# Self-Test: Single Substitutions in a Nanobody Interface

The target is the gamma-glutamylcyclotransferase AIG2-like domain-containing protein from Mucilaginibacter. Every structure and every effect on binding described here is computed; none has been measured.

Target sequence: MEYLFVYGTLLKHFNHKARQPVEEHLQFISNATVKGALYDLGNYPGYVEKEPGEVKGEIYLISEIDKVFEVLDVYEGLFNDDPEYIRNKIAVQLPGGEEIESWIYTFRQQLRPEHKRIIDGDYIAYVNKG

Starting nanobody, numbered sequentially from its first residue: QVQLVESGGRLVQTGGSLRLSCAASGDTFSISTMGWFRQAPGKEREFVAAIAWLLGVTYYADSVAGRFTISRDNAKNTVALQMNSLKPEDTAIYYCAAGVLRRARRGRRYWGQGTQVTVSS

The two are predicted to dock like this:
Amino acid sequence: MEYLFVYGTLLKHFNHKARQPVEEHLQFISNATVKGALYDLGNYPGYVEKEPGEVKGEIYLISEIDKVFEVLDVYEGLFNDDPEYIRNKIAVQLPGGEEIESWIYTFRQQLRPEHKRIIDGDYIAYVNKG
Amino acid sequence: QVQLVESGGRLVQTGGSLRLSCAASGDTFSISTMGWFRQAPGKEREFVAAIAWLLGVTYYADSVAGRFTISRDNAKNTVALQMNSLKPEDTAIYYCAAGVLRRARRGRRYWGQGTQVTVSS
Repeated sequence: MEYLFVYGTLLKHFNHKARQPVEEHLQFISNATVKGALYDLGNYPGYVEKEPGEVKGEIYLISEIDKVFEVLDVYEGLFNDDPEYIRNKIAVQLPGGEEIESWIYTFRQQLRPEHKRIIDGDYIAYVNKG
Repeated sequence: QVQLVESGGRLVQTGGSLRLSCAASGDTFSISTMGWFRQAPGKEREFVAAIAWLLGVTYYADSVAGRFTISRDNAKNTVALQMNSLKPEDTAIYYCAAGVLRRARRGRRYWGQGTQVTVSS
């Protein structure tokens, strides 16, 4: 079984058009969290794995993994010459305390002074305050 | 393991049209995305268009949206770029690119050698 953890513009709340071609292949499982930090990169957030903190998001079961990722990888800029993100696996913590391995898009460029940390790791709450 | 050969670049006048083609060979079963980039003299290479291989979802840079159309032929492992309403600023070397999904971590990307498009006033 393959899972996807989302924490930013792909959250169900935003209903982003990038989800539309693959919506039938993403089954919502639960809210979940991952260890790490979340940053505001301008108009979208970035997850940074090797920093202390907690990031809130949603975990989905993937059917048709190749179809999902050929779409989402382009949306996340992985087809570009100098991608901001990579796609990797991490441990995701479920509400009942279980951990599962999930795919995530991780920010892998150098952080800049204008990139502000989202302290509570909650992108929906962050966007609603602004 | 993937080889890409572009064709179709030439000199055209402003307002004209041109169709580029790119053929993939080698280990093409694992191609997830194909697309086009371009590089004008003295500028960085920039994204032009891409198409997701299985679902056919297309992506365009703002500068070409509405003028260029990317299409694919999965049976021939080819991608084409139809360029209409060409402008002098479209002058560049156009590179075909193919992305290959890797299950473990990162995709790999392959490049063609490029084809020259020149749009004259």

Step 1. Position 33 lies in CDR1 of the nanobody. What happens with tyrosine in place of Thr33? Result: The substitution is predicted to be strongly deleterious, so the starting nanobody remains the best design so far. Thr33 rests against Val74 and Phe79 of the target. With Tyr33, the model no longer settles on a trustworthy placement, so no new contacts can be read. Tyrosine is much bulkier than threonine, and a lack of room is the likely reason.

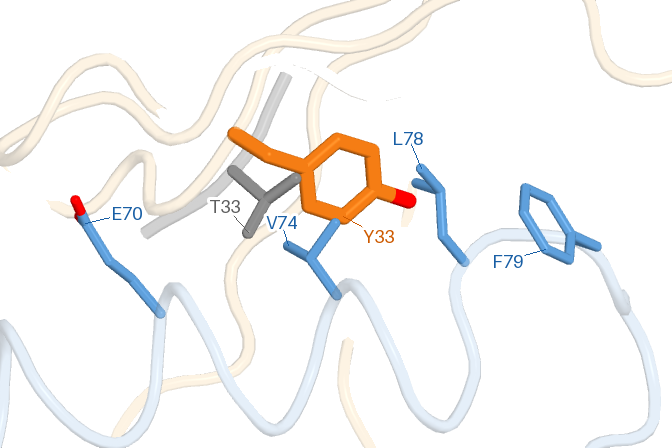
Close-up of tyrosine in place of Thr33, with the old side chain in gray, the new one in orange, and target residues Glu70, Val74, Leu78 and Phe79 in blue. These views use one predicted model apiece and draw its polar contacts as dashes; only those that persist from model to model count as bonds in the text.

Step 2. Position 55 lies in CDR2. How does the nanobody respond to histidine in place of Leu55? Result: The calculation strongly disfavors it, and the starting nanobody is kept. The Leu55 side chain packs against Lys67 and Val71 of the target, while its backbone hydrogen-bonds to Glu70. With His55, the predicted complex is too uncertain for its contacts to be trusted. Histidine is more polar than leucine, which probably makes it a poorer neighbor for Val71.

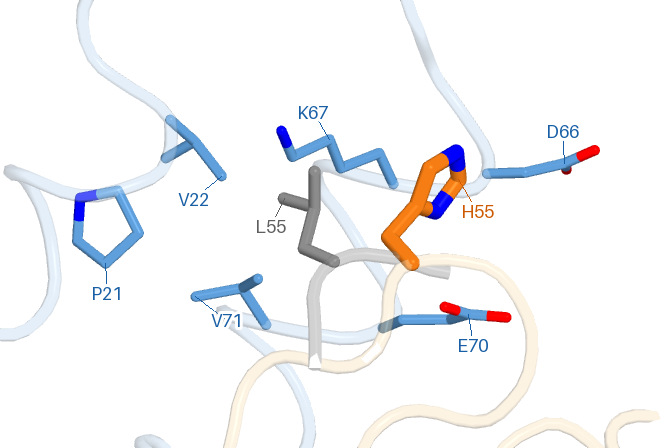
Close-up of histidine in place of Leu55, with target residues Pro21, Val22, Asp66, Lys67, Glu70 and Val71.

Step 3. Next door in CDR2, does isoleucine in place of Leu54 change the outlook? Result: The predicted effect is neutral, and the substitution is not carried forward. Leu54 packs against Asp66, Lys67 and Glu70 of the target and hydrogen-bonds to Glu70 through its backbone. Ile54 keeps all of these contacts. Elsewhere, the binder's Arg109 loses a hydrogen bond to the backbone of Asp81, with no visible cost. The two side chains are equal in size and both nonpolar, which may be why they are interchangeable here.

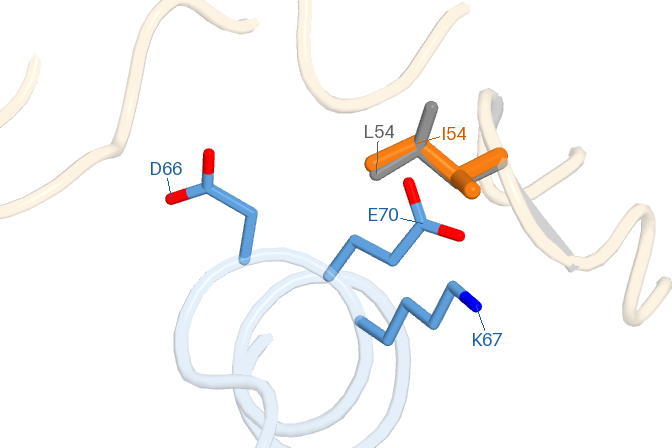
Close-up of isoleucine in place of Leu54, with target residues Asp66, Lys67 and Glu70.

Step 4. Position 99 lies in CDR3. What is the effect of tyrosine in place of Gly99? Result: This one is predicted to be beneficial, and Tyr99 is carried forward in the best design so far. Gly99 makes only marginal contact with the target's Phe79. Tyr99 packs against Phe79 and Asp73 and also hydrogen-bonds to Asp73. Around it, the binder's Phe47 now packs on Phe79, and Ala104 on Ile65 and Phe69, though Leu55 loses its contact with Val71. A plausible reason is that tyrosine brings both an aromatic ring and a polar hydroxyl to a place where glycine has no side chain.

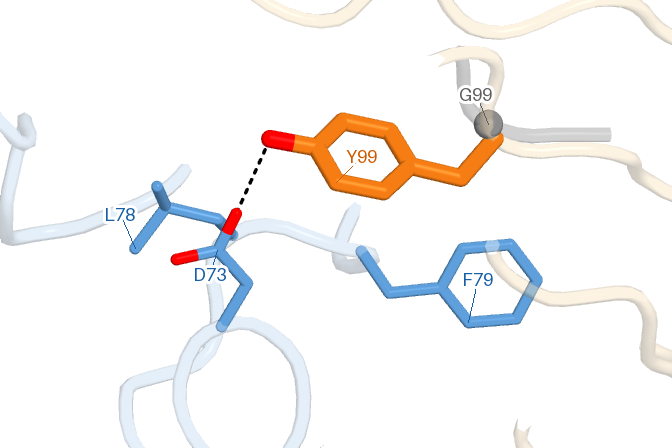
Close-up of tyrosine in place of Gly99, with target residues Asp73, Leu78 and Phe79.

Step 5. Back in CDR1, how does leucine in place of Thr33 fare? Result: It is expected to hurt badly, and Thr33 stays. In the current model, Thr33 packs against the target's Val74 and Phe79 and its side chain hydrogen-bonds to the backbone of Glu70. Leu33 keeps the packing but cannot make that hydrogen bond. Contacts also disappear at a distance: the binder's Phe37 with Asn80, Tyr59 with the backbone of Val71, and Ala104 with Ile65. Leucine, like the tyrosine of step 1, is larger than threonine, so limited space may again be to blame.

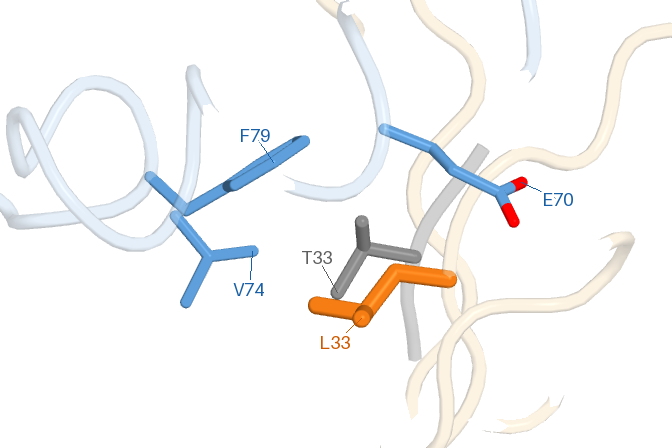
Close-up of leucine in place of Thr33, with target residues Glu70, Val74 and Phe79.

Step 6. Position 109 lies in CDR3. Can lysine stand in place of Arg109? Result: The predicted effect is neutral, and the best design so far keeps its arginine. Arg109 packs on the target's Phe79, hydrogen-bonds to the backbone of Asn80 and forms a salt bridge with Asp81. Lys109 still packs on Phe79 and hydrogen-bonds to the backbone of Phe79 and Asn80, but the salt bridge is no longer seen. Lysine preserves the positive charge near an acidic residue, which may be enough.

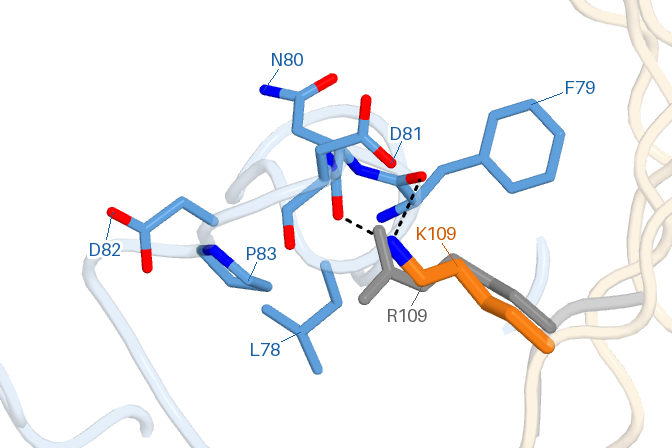
Close-up of lysine in place of Arg109, with target residues Leu78, Phe79, Asn80, Asp81, Asp82 and Pro83.

Step 7. What if tyrosine takes the place of Arg109 instead? Result: The calculation disfavors this heavily, and arginine is retained. Tyr109 is not short of contacts: it packs on Leu78, Phe79 and Asn80 of the target and hydrogen-bonds to the backbone of Leu78 and Phe79. What goes is the salt bridge with Asp81, along with the contacts of the binder's Ala104 with Ile65, Phe69 and Arg87. Since lysine is tolerated and tyrosine is not, a positive charge seems to matter more here than extra packing.

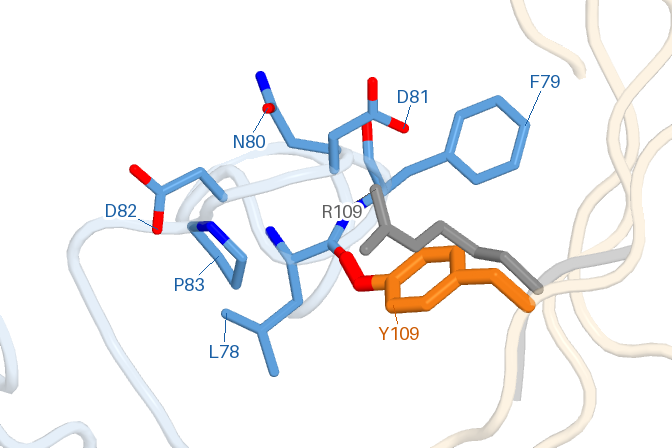
Close-up of tyrosine in place of Arg109, with target residues Leu78, Phe79, Asn80, Asp81, Asp82 and Pro83.

Step 8. Position 33 comes up once more: what does valine in place of Thr33 do? Result: The predicted effect is positive, and Val33 joins Tyr99 in the best design so far. The hydrogen bond from Thr33 to the backbone of Glu70 is gone, but Val33 packs on Glu70 as well as on Val74 and Phe79. The binder's Trp111 also loses its contact with Asp81. Valine is close to threonine in size but nonpolar, which probably suits Val74 and Phe79 without demanding more room. The lost hydrogen bond is therefore unlikely, by itself, to explain the failure of leucine.

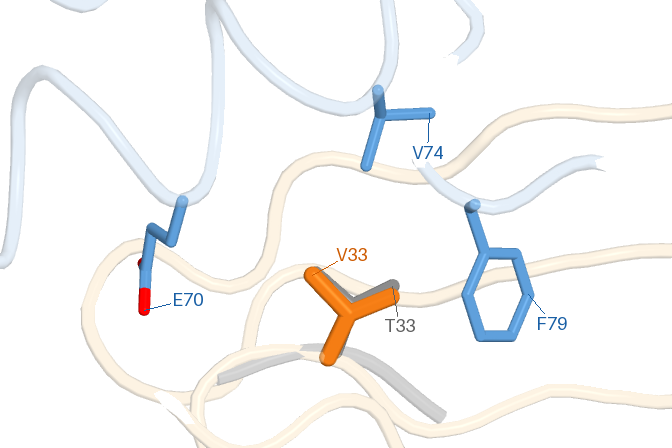
Close-up of valine in place of Thr33, with target residues Glu70, Val74 and Phe79.

Step 9. In CDR3, does lysine in place of Arg103 matter? Result: It is predicted to make no real difference, and Arg103 stays. Arg103 only grazes the target's Asp66, and Lys103 has no lasting contact with the target at all. With so little at stake, and the positive charge unchanged, a neutral outcome is unsurprising.

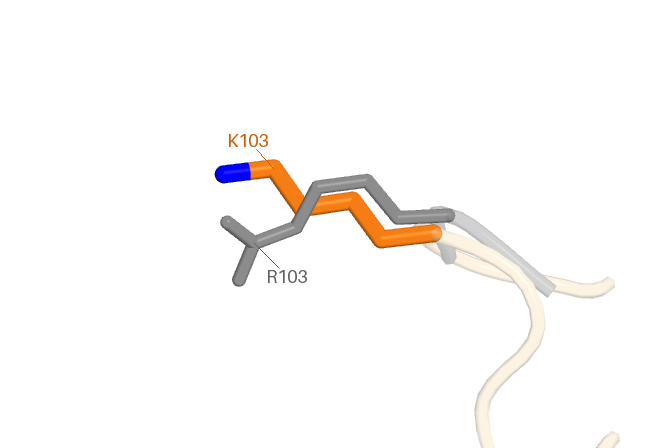
Close-up of lysine in place of Arg103, where no target residue is close enough to be drawn.

Step 10. Position 35 lies in CDR1. What follows from aspartate in place of Gly35? Result: The substitution is predicted to be severely deleterious, and the glycine is kept. Gly35 sits at the edge of contact with the target's Phe79. Once Asp35 is present, the model gives no dependable arrangement of the two proteins. Aspartate adds both bulk and negative charge where there was no side chain, and this step cannot separate the two.

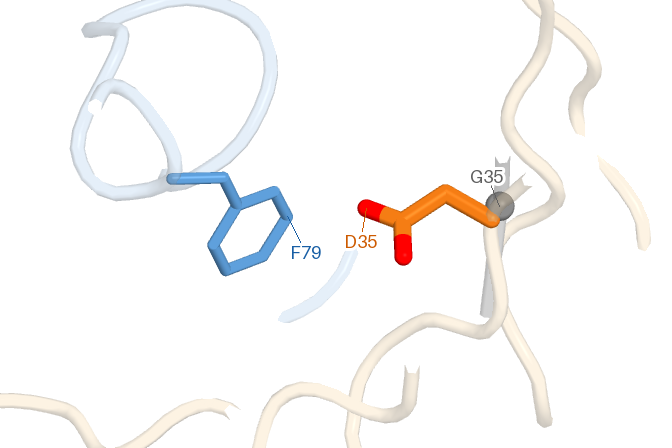
Close-up of aspartate in place of Gly35, with target residue Phe79.

Step 11. With Val33 now present, what is the effect of glycine in place of Tyr99, undoing step 4? Result: The calculation calls it neutral, and Tyr99 stays in the best design so far. Gly99 gives up the hydrogen bond to Asp73 and the packing on Asp73, leaving only a faint contact with Phe79. The binder's Val33 also loses its contact with Glu70, and Phe47 its contact with Phe79. The contacts alone do not explain why so much can go at no predicted cost. The benefit of Tyr99 seen earlier may depend on what occupies position 33, so it deserves some doubt.

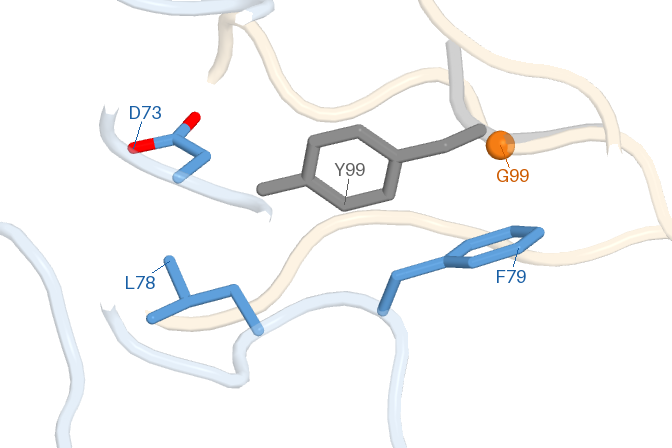
Close-up of glycine in place of Tyr99, with target residues Asp73, Leu78 and Phe79.

Step 12. Position 97 lies in CDR3. Is there a place for tryptophan instead of Ala97? Result: No, the predicted effect is strongly negative, and Ala97 remains. Both residues pack on the target's Phe79, but with Trp97 other binder residues lose their hold: Val33 and Ala50 no longer pack on Phe79, and Arg45 loses its salt bridge with Asp81. The far larger tryptophan probably crowds out its neighbors.

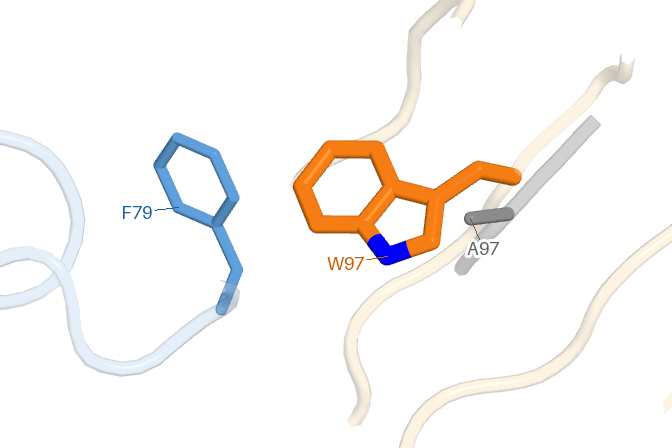
Close-up of tryptophan in place of Ala97, with target residue Phe79.

Step 13. Position 59 lies in CDR2. What does phenylalanine in place of Tyr59 bring? Result: It is expected to help, and Phe59 is carried forward with Val33 and Tyr99. Tyr59 hydrogen-bonds to the backbone of the target's Val71 and packs on Val74. Phe59 gives up the hydrogen bond but packs on Val71, Val74 and Tyr75. The substitution removes only a hydroxyl, so the likely gain is a better match between a nonpolar ring and a largely nonpolar patch.

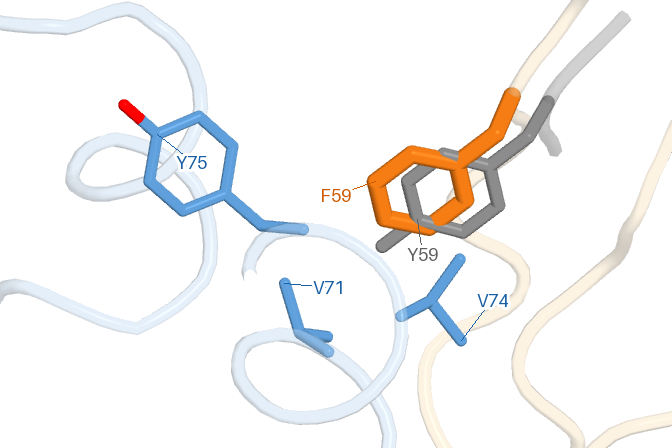
Close-up of phenylalanine in place of Tyr59, with target residues Val71, Val74 and Tyr75.

Step 14. Also in CDR2, how much depends on the side chain at position 53, if isoleucine is put in place of Trp53? Result: Very little, it appears: the substitution is predicted to be neutral, and Trp53 is kept. The contact listed here is a hydrogen bond from the binder's own backbone to Glu70, and Ile53 makes it too. Arg105 of the binder also gains a backbone hydrogen bond to Arg87, without a visible benefit. A contact made by the backbone can plausibly survive a change of side chain.

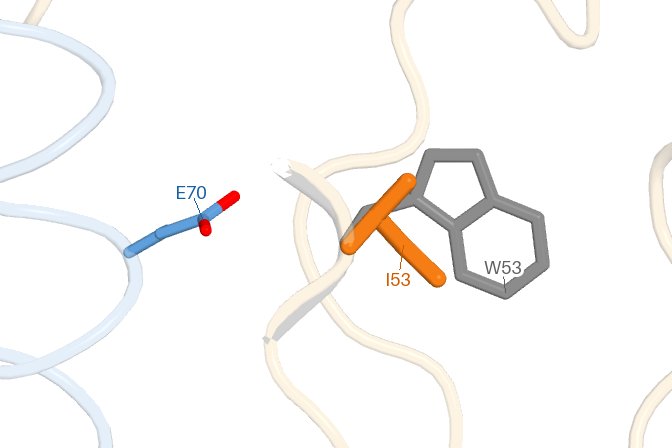
Close-up of isoleucine in place of Trp53, with target residue Glu70.

Step 15. How does position 35 take asparagine in place of Gly35? Result: Badly, for the calculation strongly disfavors it, and glycine stays. Asn35 touches Phe79 as lightly as Gly35 does, yet the binder's Phe47, Ala50 and Ala97 all stop packing on that residue. Asparagine is uncharged, so negative charge is not needed to cause harm here; added bulk is the simpler explanation.

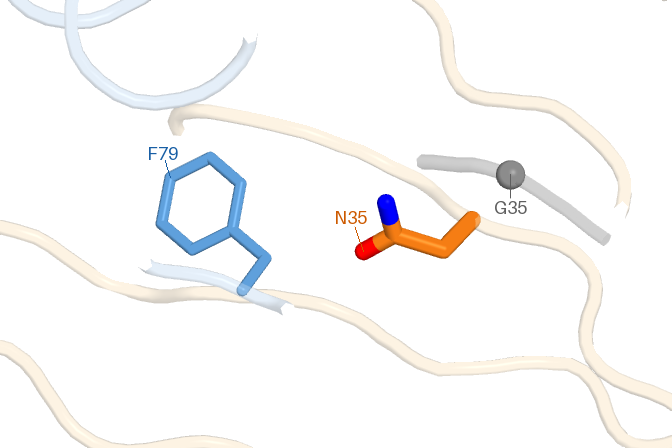
Close-up of asparagine in place of Gly35, with target residue Phe79.

Step 16. Would a nonpolar side chain do better, with leucine in place of Gly35? Result: This too is predicted to be strongly deleterious, and the best design so far is unchanged. Leu35 does pack on Phe79, but the binder's Val33 and Ala50 lose their packing there and Phe37 loses its contact with Asn80. A new contact between Arg106 and Pro83 does not make up for it. Charged, polar and nonpolar side chains all fail at this position, which again points to size.

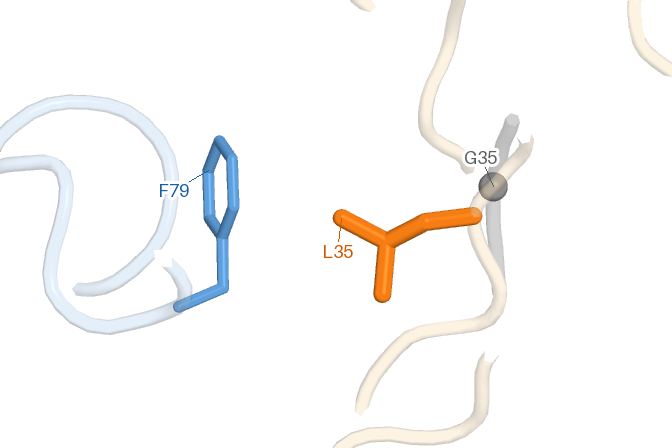
Close-up of leucine in place of Gly35, with target residue Phe79.

The overall best design carries valine at position 33, phenylalanine at position 59 and tyrosine at position 99, and is predicted to be far better than the starting nanobody.

Final nanobody sequence: QVQLVESGGRLVQTGGSLRLSCAASGDTFSISVMGWFRQAPGKEREFVAAIAWLLGVTFYADSVAGRFTISRDNAKNTVALQMNSLKPEDTAIYYCAAYVLRRARRGRRYWGQGTQVTVSS

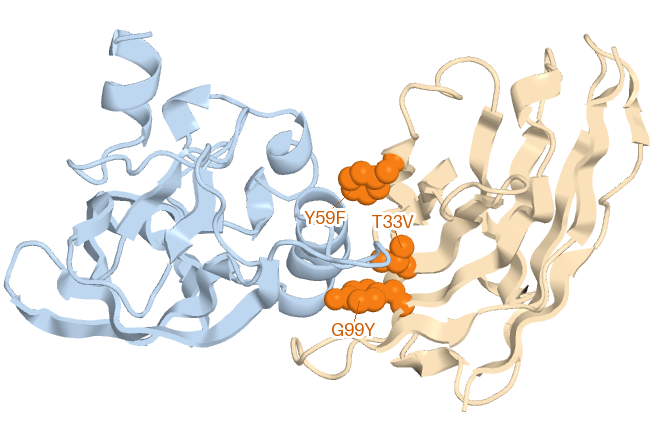
The whole final complex, with the target in pale blue, the binder in pale orange, and the side chains that differ from the start shown as orange spheres.

What does this target want from a binder? The predictions center on Phe79, which many binder residues share, and they favor small residues around it. Position 33 does best with valine, compact and nonpolar, while leucine and tyrosine are disfavored. Position 35 should stay glycine, since every side chain tried there is expected to hurt. Position 97 should stay small; tryptophan touches Phe79 but costs its neighbors their contacts.

Along the stretch from Lys67 to Tyr75, nonpolar side chains are favored. Phenylalanine suits position 59, leucine is far better than histidine at position 55, and leucine and isoleucine serve equally at position 54. Position 53 tolerates a change of side chain because its contact comes from the backbone.

Near Asp81, position 109 should carry a positive charge: arginine and lysine are about equal, and tyrosine is poor. Arg45 also forms a salt bridge with Asp81, although no substitution tests it directly. Tyrosine at position 99 can reach Asp73, but its value is uncertain, because it helps in one background and makes no difference in another. Position 103 matters little between arginine and lysine.

The broader lesson is to judge a substitution by what it does to its neighbors as well as by its own contacts. Several disfavored side chains keep or gain contact with the target while the residues around them lose theirs.